Side-chain changes in a nanobody against THEM4

The target was acyl-coenzyme A thioesterase THEM4 from Sphingobium.

Target sequence: MDSDLVSEEPRRPWIYDPEDEDLLSHDGRWRQRRRIAELLRALKRLALRANLDEGALSQFERKLARQVRTFKGTAEIGDRTEYMASQGLVGPRNRLALEMSGVIGRSNAASLPMRFFRSQDGKVCAEVHPDNSHEGPPGYLHGGLIAALFDEFLGLAQDDLPGPPGLTGTLSVRYLSPTPIDERLTLMLRSAEEDGRKRLLKGELWARDQPTASCDALFIQPREEG

Starting nanobody, numbered sequentially like the target: DVQLVESGGGVVQPGGSLRLSCVASGYAVSSLYVGWYRQAPGKEREKVAHITISGRTEYADSAKGRFTISRDESKNTVYLQMNSLRPEDTAAYYCRAAGRYLRRVYWGQGTLVTVSS

In silico complex, binder last:
């Protein structure tokens, strides 16, 4: 790599690049899976507040039940790690490890997808855009979902740090003010410290120009050979 | 399980160059935190260079400006390009890897580098 091209700055995680051709070119079904997840997310958002009468509700219920029965008869992808290995996806293009994640997996309809980016000063950030299906208090993002967003955001921020990533040991969230839905929110990594196998990351969640929550997350790094 | 196999070691004169390779199997190198370590006879193992999962590189002071760590995802391989080699670089070189879903750190068997006039 040319001297100007040998960067100390991290490459963006492949999960955040919707144009990541490595994953999608390997198996076009993942493009379809992402599209299905998008449709399911839209359906739950719209259906949650749709004002339907009993007849329309019955028709909708029957249509959904039919689809559920269809999938019940279909072969399942087993353990996510085993599936990835069996498809050869553990090699150079194993970005599918996060594709089915319950928090950020783009092919998982339960997720609230994050878009990672870097601030001008090089800090790891992510954007999310919650809707009415993520409400806790009316108009505001559920505090449990805020914790899940911090866990995933700070966990992935470790990919940019020296040393091996750890697993969450403790997650301590402070709720500073109500976090709105239907707005772009920004997660920001503020600091990372290490003490032996312990790694403490601090993050903040912002709505516009106001911080609404902060998190101290303790991760435990893997042991040396046992 | 993950396996790491180092190669590229050998005997070289001071000022020479070598490229070490660490081929990973069982896990994608792009999802691994990979580092090169070395151990000279009678000394403790020390970090030389590493590449983070996101692709950031960092170097020990003794390696800065002379060594370059890189990875080739298509070959599932991490390299250590060693230039301007000195007798003090003589050691066994080991590849070390860890990943998000791995419960332990993995080491290769090592490759010997000897720098002598």
């Amino acid at each position: 790599m040319d001297s100007d091209l040998v960067s100390e700055e991290p490459r963006r995680p492949w999960i955040y690049d919707p144009e990541d051709e490595d994953l999608l070119s390997h198996d076009g079904r993942w493009r379809q899976r992402r599209r299905i997840a998008e449709l399911l997310r839209a359906l739950k958002r719209l259906a949650l507040r749709a004002n339907l009468d009993e007849g329309a509700l019955s028709q909708f219920e029957r249509k959904l039940a039919r689809q559920v029965r269809t999938f019940k008869g279909t072969a399942e992808i087993g353990d996510r790690t085993e599936y990835m290995a069996s498809q050869g996806l553990v090699g150079p293009r194993n970005r599918l490890a996060l594709e089915m994640s319950g928090v950020i997996g783009r092919s998982n309809a339960a997720s609230l997808p994050m878009r990672f980016f870097r601030s001008q000063d090089g800090k790891v950030c992510a954007e999310v855009h919650p809707d009415n299906s993520h409400e806790g208090p009316p108009g505001y993002l559920h505090g449990g979902l805020i914790a899940a967003l911090f866990d995933e955001f700070l966990g992935l921020a470790q990919d940019d740090l020296p040393g091996p990533p750890g697993l969450t040991g403790t997650l301590s969230v402070r709720y500073l003010s109500p976090t709105p839905i239907d707005e772009r929110l920004t997660l920001m990594l503020r600091s990372a410290e290490e003490d032996g196998r312990k790694r403490l990351l601090k993050g903040e969640l912002w709505a516009r120009d106001q911080p609404t929550a902060s998190c101290d997350a303790l991760f435990i790094q893997p042991r040396e050979e046992g | 399980d993950v396996q790491l196999v180092e190669s590229g070691g050998g005997v070289v004169q001071p000022g020479g160059s070598l490229r070490l390779s660490c081929v990973a199997s069982g896990y994608a190198v792009s999802s691994l935190y990979v580092g090169w370590y070395r151990q000279a006879p009678g000394k403790e193992r020390e970090k030389v260079a590493h590449i983070t999962i996101s692709g950031r590189t960092e170097y020990a002071d003794s390696a800065k400006g002379r060594f370059t760590i890189s990875r080739d995802e298509s070959k599932n391989t991490v390299y250590l390009q060693m230039n301007s080699l000195r007798p003090e670089d003589t050691a066994a070189y080991y590849c070390r890897a860890a990943g998000r879903y791995l419960r332990r750190v993995y080491w290769g068997q090592g490759t010997l580098v000897t720098v002598s006039s």

All structures and effects described here are computed predictions, and real binding may differ.

Consider first S31T, H50Y and R96N, which together left predicted affinity about where it was. The binder's Ser31 had only grazed the target's Asn94, whereas Thr31 hydrogen-bonded to it, and Tyr50 reached the target's Pro162. However, Asn96 gave up the salt bridge from Arg96 to the target's Glu224, and the pose shifted. Gains and losses may have cancelled, and the starting design remained the current lead.

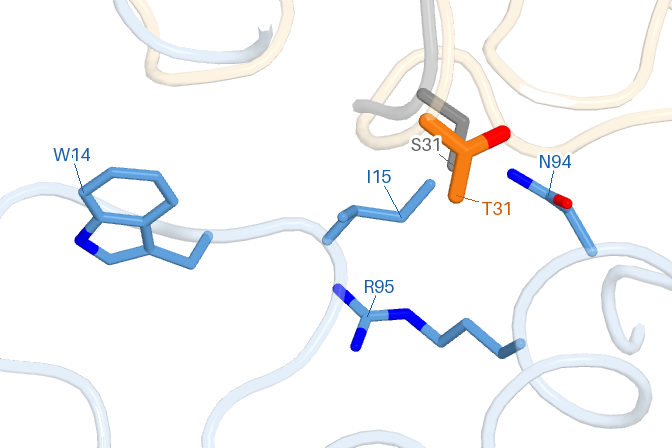
S31T near the target's Asn94 and Arg95, with the old side chain gray, the new one orange and target residues blue. Only one of the repeated predictions is pictured each time, with dashes for its possible hydrogen bonds; the text counts only contacts that most of the models share.

The model suggested that S30A, A98Q and V105L left affinity far lower than before. No reliable pose emerged. The binder's Ala98 had rested on the target's Pro164, and Val105 on Pro222 while pairing its backbone with Arg223. Larger side chains may not have fitted against these prolines.

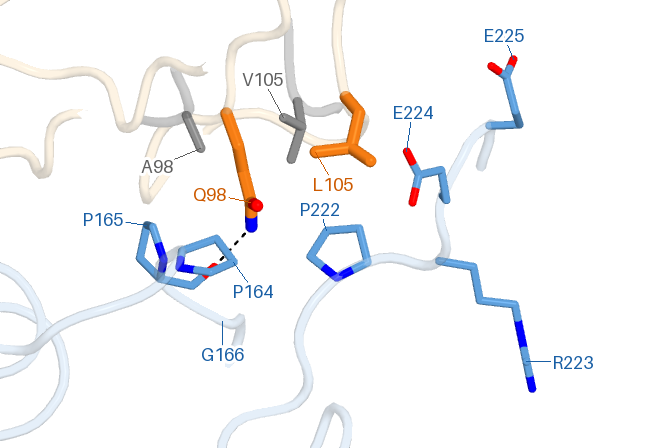
V105L and A98Q beside the target's Pro164, Pro222 and Arg223.

The variant with S31N, R103P and R104F was expected to bind more tightly than the current lead. Asn31 and Pro103 stayed peripheral, but where Arg104 had brushed the target, Phe104 lay against its Arg223 and Glu225. The binder's Val105 also gained contact with Glu224. An aromatic ring can cover the aliphatic stems of charged side chains, which may have helped, though no change was tested alone. All three were carried forward.

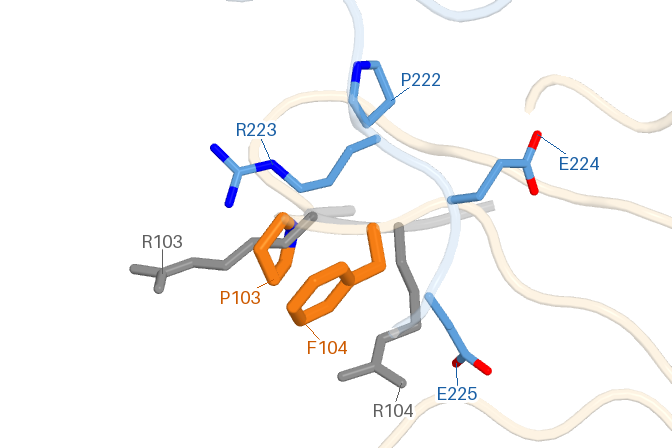
R104F and R103P along the target's Pro222 to Glu225.

Next came G26I and S54K, with predicted affinity sharply lowered relative to the current lead. Gly26 had made no lasting contact, but the binder's Ser54, in CDR2, had touched the target's Trp14 and hydrogen-bonded with Asp159 and Asp160. The variant could not be placed confidently. Lysine might seem suited to aspartates, but this site probably needed a short hydroxyl side chain.

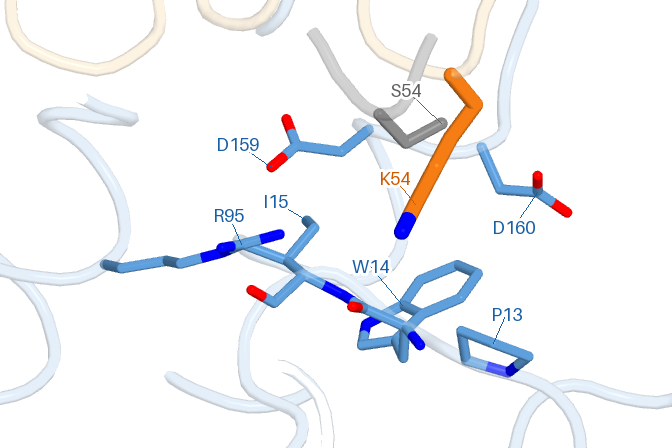
S54K near the target's Trp14, Asp159 and Asp160.

In the model, A28S, Y33D and Y101W left affinity lower than before. The pose moved: Ser28 found the target's Val90 and Gly91, and Trp101 lay on Ala97 and Leu98, where Tyr101 had met Met84. The binder's Tyr33 had covered the target's Pro162, Gly163 and Pro164, but Asp33 kept only Gly163, with a hydrogen bond to its backbone. Aromatic rings stack well on prolines, so that lost cover was a plausible cost.

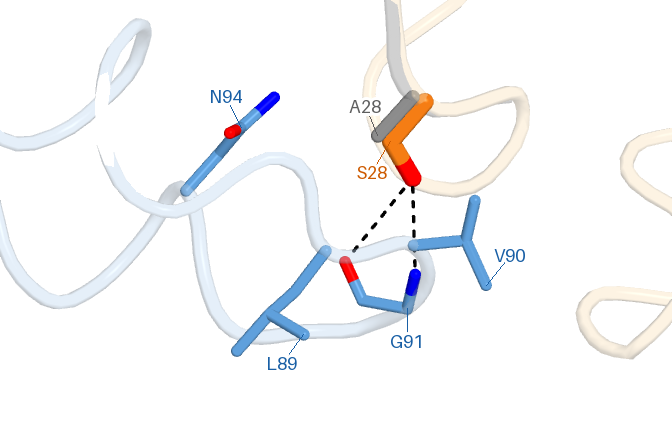
A28S near the target's Val90 and Gly91, with the old binder laid onto the new pose.

The I53L, G99N and Y106D variant was predicted to bind much less tightly than the current lead. It had no convincing pose. The binder's Ile53 had sat against the target's Asp159 and Pro165, with Gly99 just reaching the same proline, and Tyr106 had leaned on Glu225. Leucine branches differently from isoleucine, and Asp106 would have faced a like charge; either could have hurt.

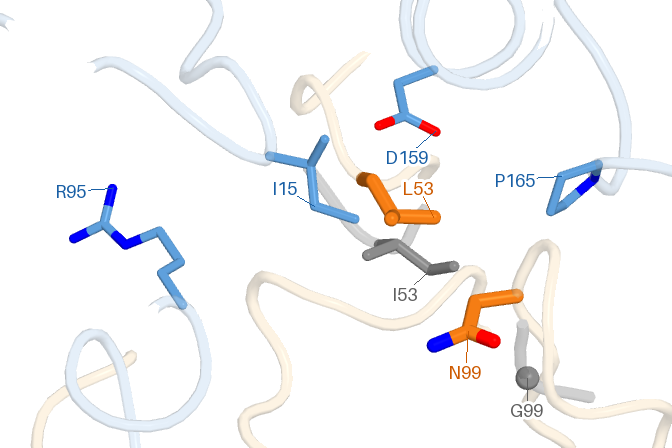
I53L and G99N near the target's Asp159 and Pro165.

With H50K and R56W, computed affinity fell far below that of the current lead. The binder's His50 had contacted the target's Pro162, and Arg56 had formed a salt bridge with Asp160, despite the like charge of the target's nearby Arg118. Tryptophan could not supply that pairing, which may be why the model settled on no pose.

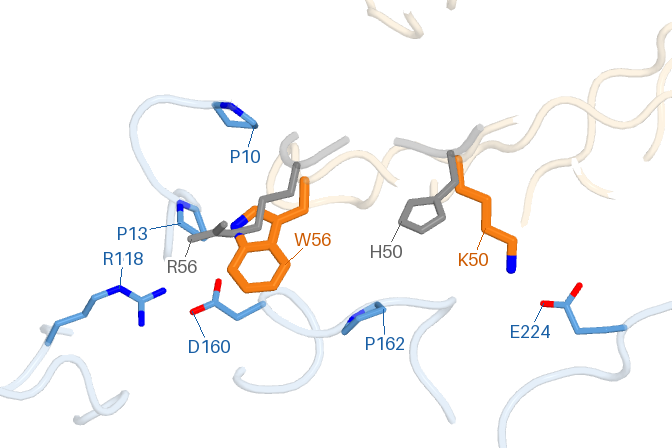
R56W and H50K with the target's Arg118, Asp160 and Pro162.

The model put affinity lower than before for A28S, R96F and Y106Q. Ser28 touched the target's Gly91 and Pro92, where Ala28 had no stable partner. But Phe96 lost the salt bridge to Glu224, Gln106 left Glu225, and the binder's Trp107 lost its hydrogen bond to Glu224. A looser hold on this acidic tail seemed the likely cause.

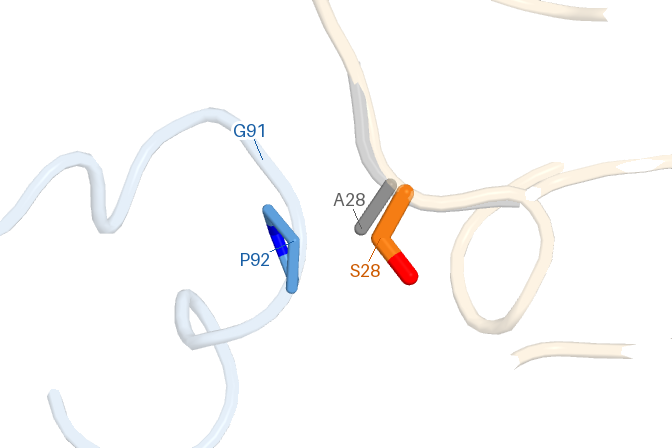
A28S near the target's Gly91 and Pro92, with the old binder laid onto the new pose.

The S54T and Y59E variant was expected to bind far more tightly than the current lead. Thr54 kept the hydrogen bonds that serine had made with the target's Asp159 and Asp160, and now nestled against Ile15 and Asp159 in place of Trp14. Its extra methyl group may have filled space while preserving the hydroxyl. Position 59 had no persistent target contact before or after, but an indirect effect could not be excluded. Both changes entered the current lead.

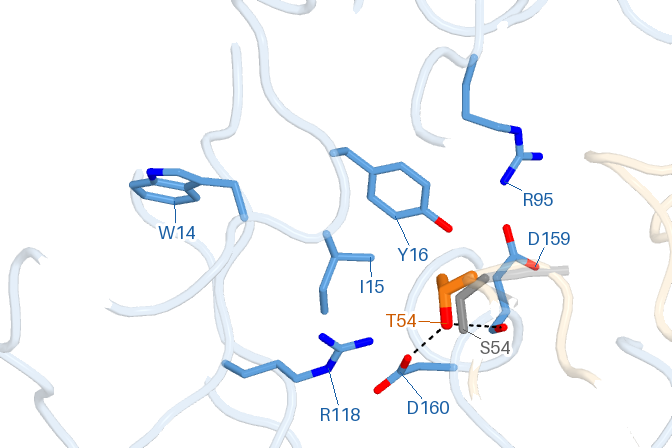
S54T among the target's Ile15, Asp159 and Asp160.

Consider R56A, G99D and R100L, which greatly lowered predicted affinity. The binder's Arg100 had bridged to the target's Asp159, hydrogen-bonded to the Gly155 backbone and lain along Leu156 and Pro165. Removing it and Arg56 took the charged partners from both Asp159 and Asp160, while Asp99 added negative charge nearby. That probably explained the lack of a dependable pose.

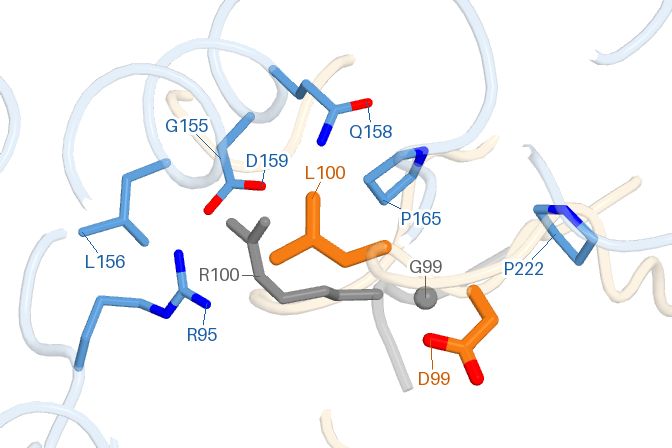
R100L and G99D near the target's Gly155, Asp159 and Pro165, with the variant laid onto the earlier design's pose.

The model suggested that R56G, G99N and Y106W left affinity much lower than before. Gly56 lost the arginine's salt bridge to the target's Asp160 and its hydrogen bond to the Gly122 backbone. Asn99 still only skimmed Pro165, and Trp106 came away from Glu225. The binder's Arg96 and Val105 also lost their bonds to Glu224 and Arg223, so both CDR2 and CDR3 appeared to have loosened.

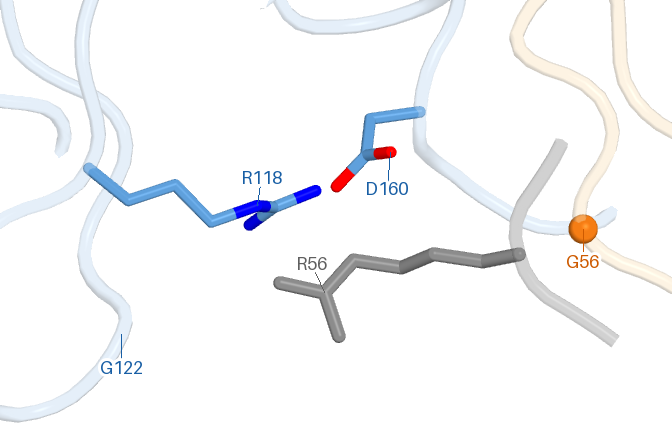
R56G near the target's Arg118, Gly122 and Asp160.

The I53P and Y101W variant was predicted to bind far less tightly than the current lead. No credible complex was found. The binder's Ile53 had shared a backbone hydrogen bond with the target's Asp159, and proline, lacking an amide hydrogen and restricting the loop, may have disrupted it. Tryptophan may also have fitted poorly where Tyr101 met the target's Met84 and Leu167.

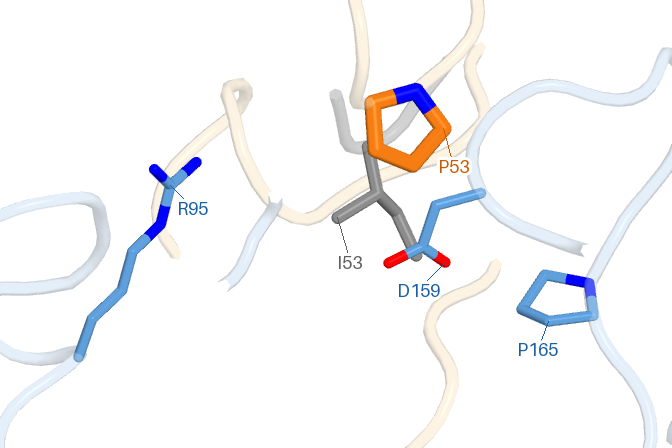
I53P beside the target's Asp159 and Pro165.

For T54S, R100W and F104R, computed affinity was again measured against the current lead only in the model, and it was steeply reduced. Ser54 left the target's Ile15 for Pro13 and Trp14, and no longer bonded to Asp160. Trp100 stayed on Leu156 and Pro165 but lost the Asp159 salt bridge, while Arg104 traded Glu224 and Glu225 for Gly226. The binder's Ile53 also let go of Asp159. Two changes restored starting residues, so the drop could not be assigned to tryptophan alone.

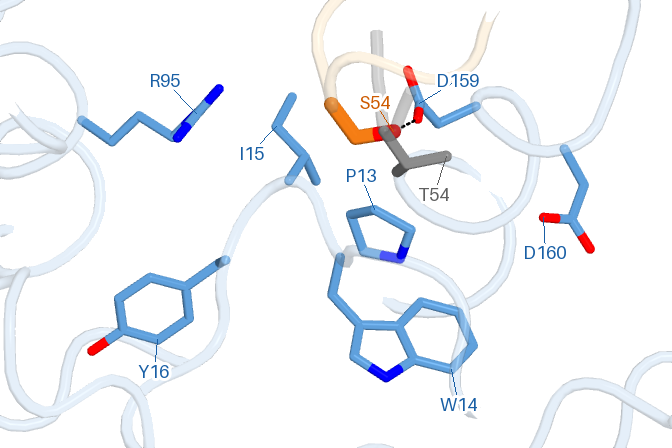
T54S among the target's Trp14, Ile15, Asp159 and Asp160.

The model suggested that T52F and R100W left affinity far lower than before. Phe52 extended threonine's contact with the target's Asp160 and Leu161 to Pro162, but the binder's His50 lost Pro162 and Tyr33 lost Pro164, hinting at crowding. Trp100 packed broadly and hydrogen-bonded to the target's Asp159, yet apparently did not make up for the salt bridge.

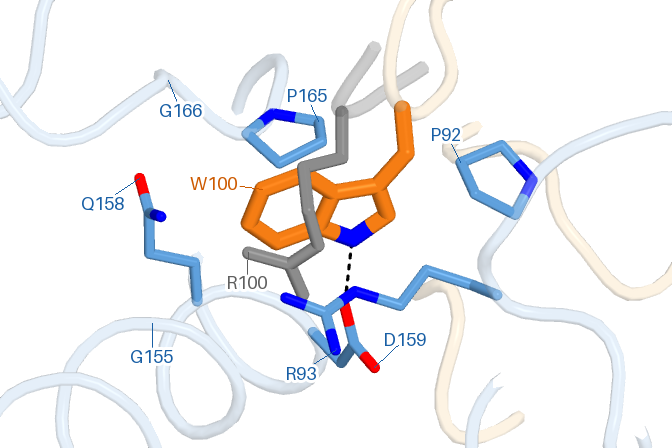
R100W near the target's Gly155, Asp159 and Pro165.

The best design overall carried S31N, S54T, Y59E, R103P and R104F. It was predicted to bind far better than the start, with moderate confidence in its interface.

Final sequence: DVQLVESGGGVVQPGGSLRLSCVASGYAVSNLYVGWYRQAPGKEREKVAHITITGRTEEADSAKGRFTISRDESKNTVYLQMNSLRPEDTAAYYCRAAGRYLPFVYWGQGTLVTVSS

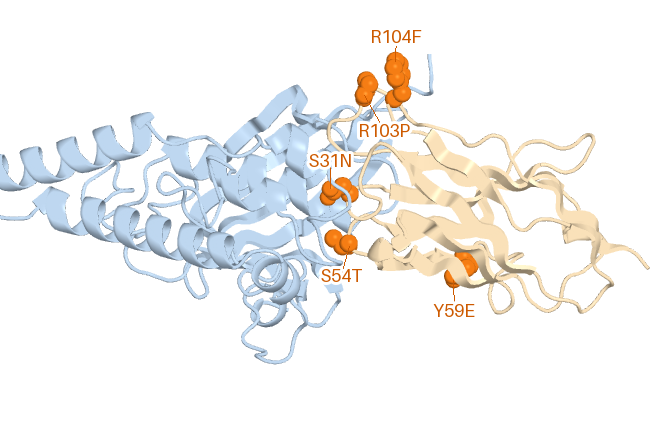
The final complex, with the target pale blue, the binder pale orange and side chains that differ from the start as orange spheres.

The predictions favored a binder centered on the target's Asp159 and Asp160, with arginines at binder positions 100 and 56 supplying the charge, Ile53 pairing its backbone with Asp159, and a small hydroxyl side chain at 54, threonine in the best design. The target's proline-rich stretch from Pro162 to Pro165 suited the ring of Tyr33 and the compact Ala98. Its tail, from Pro222 to Glu225, was held by Val105 backbone pairing, Phe104 and Tyr106 packing, and the Arg96 salt bridge, whose loss was tolerated only alongside new contacts.

Because changes came in groups, these preferences remain inferences. The predictions argued against removing Arg56 or Arg100, adding bulk at 52, 54, 98 or 105, replacing Ile53 or Gly99, using tryptophan at 101, and placing aspartate at 33 or 106.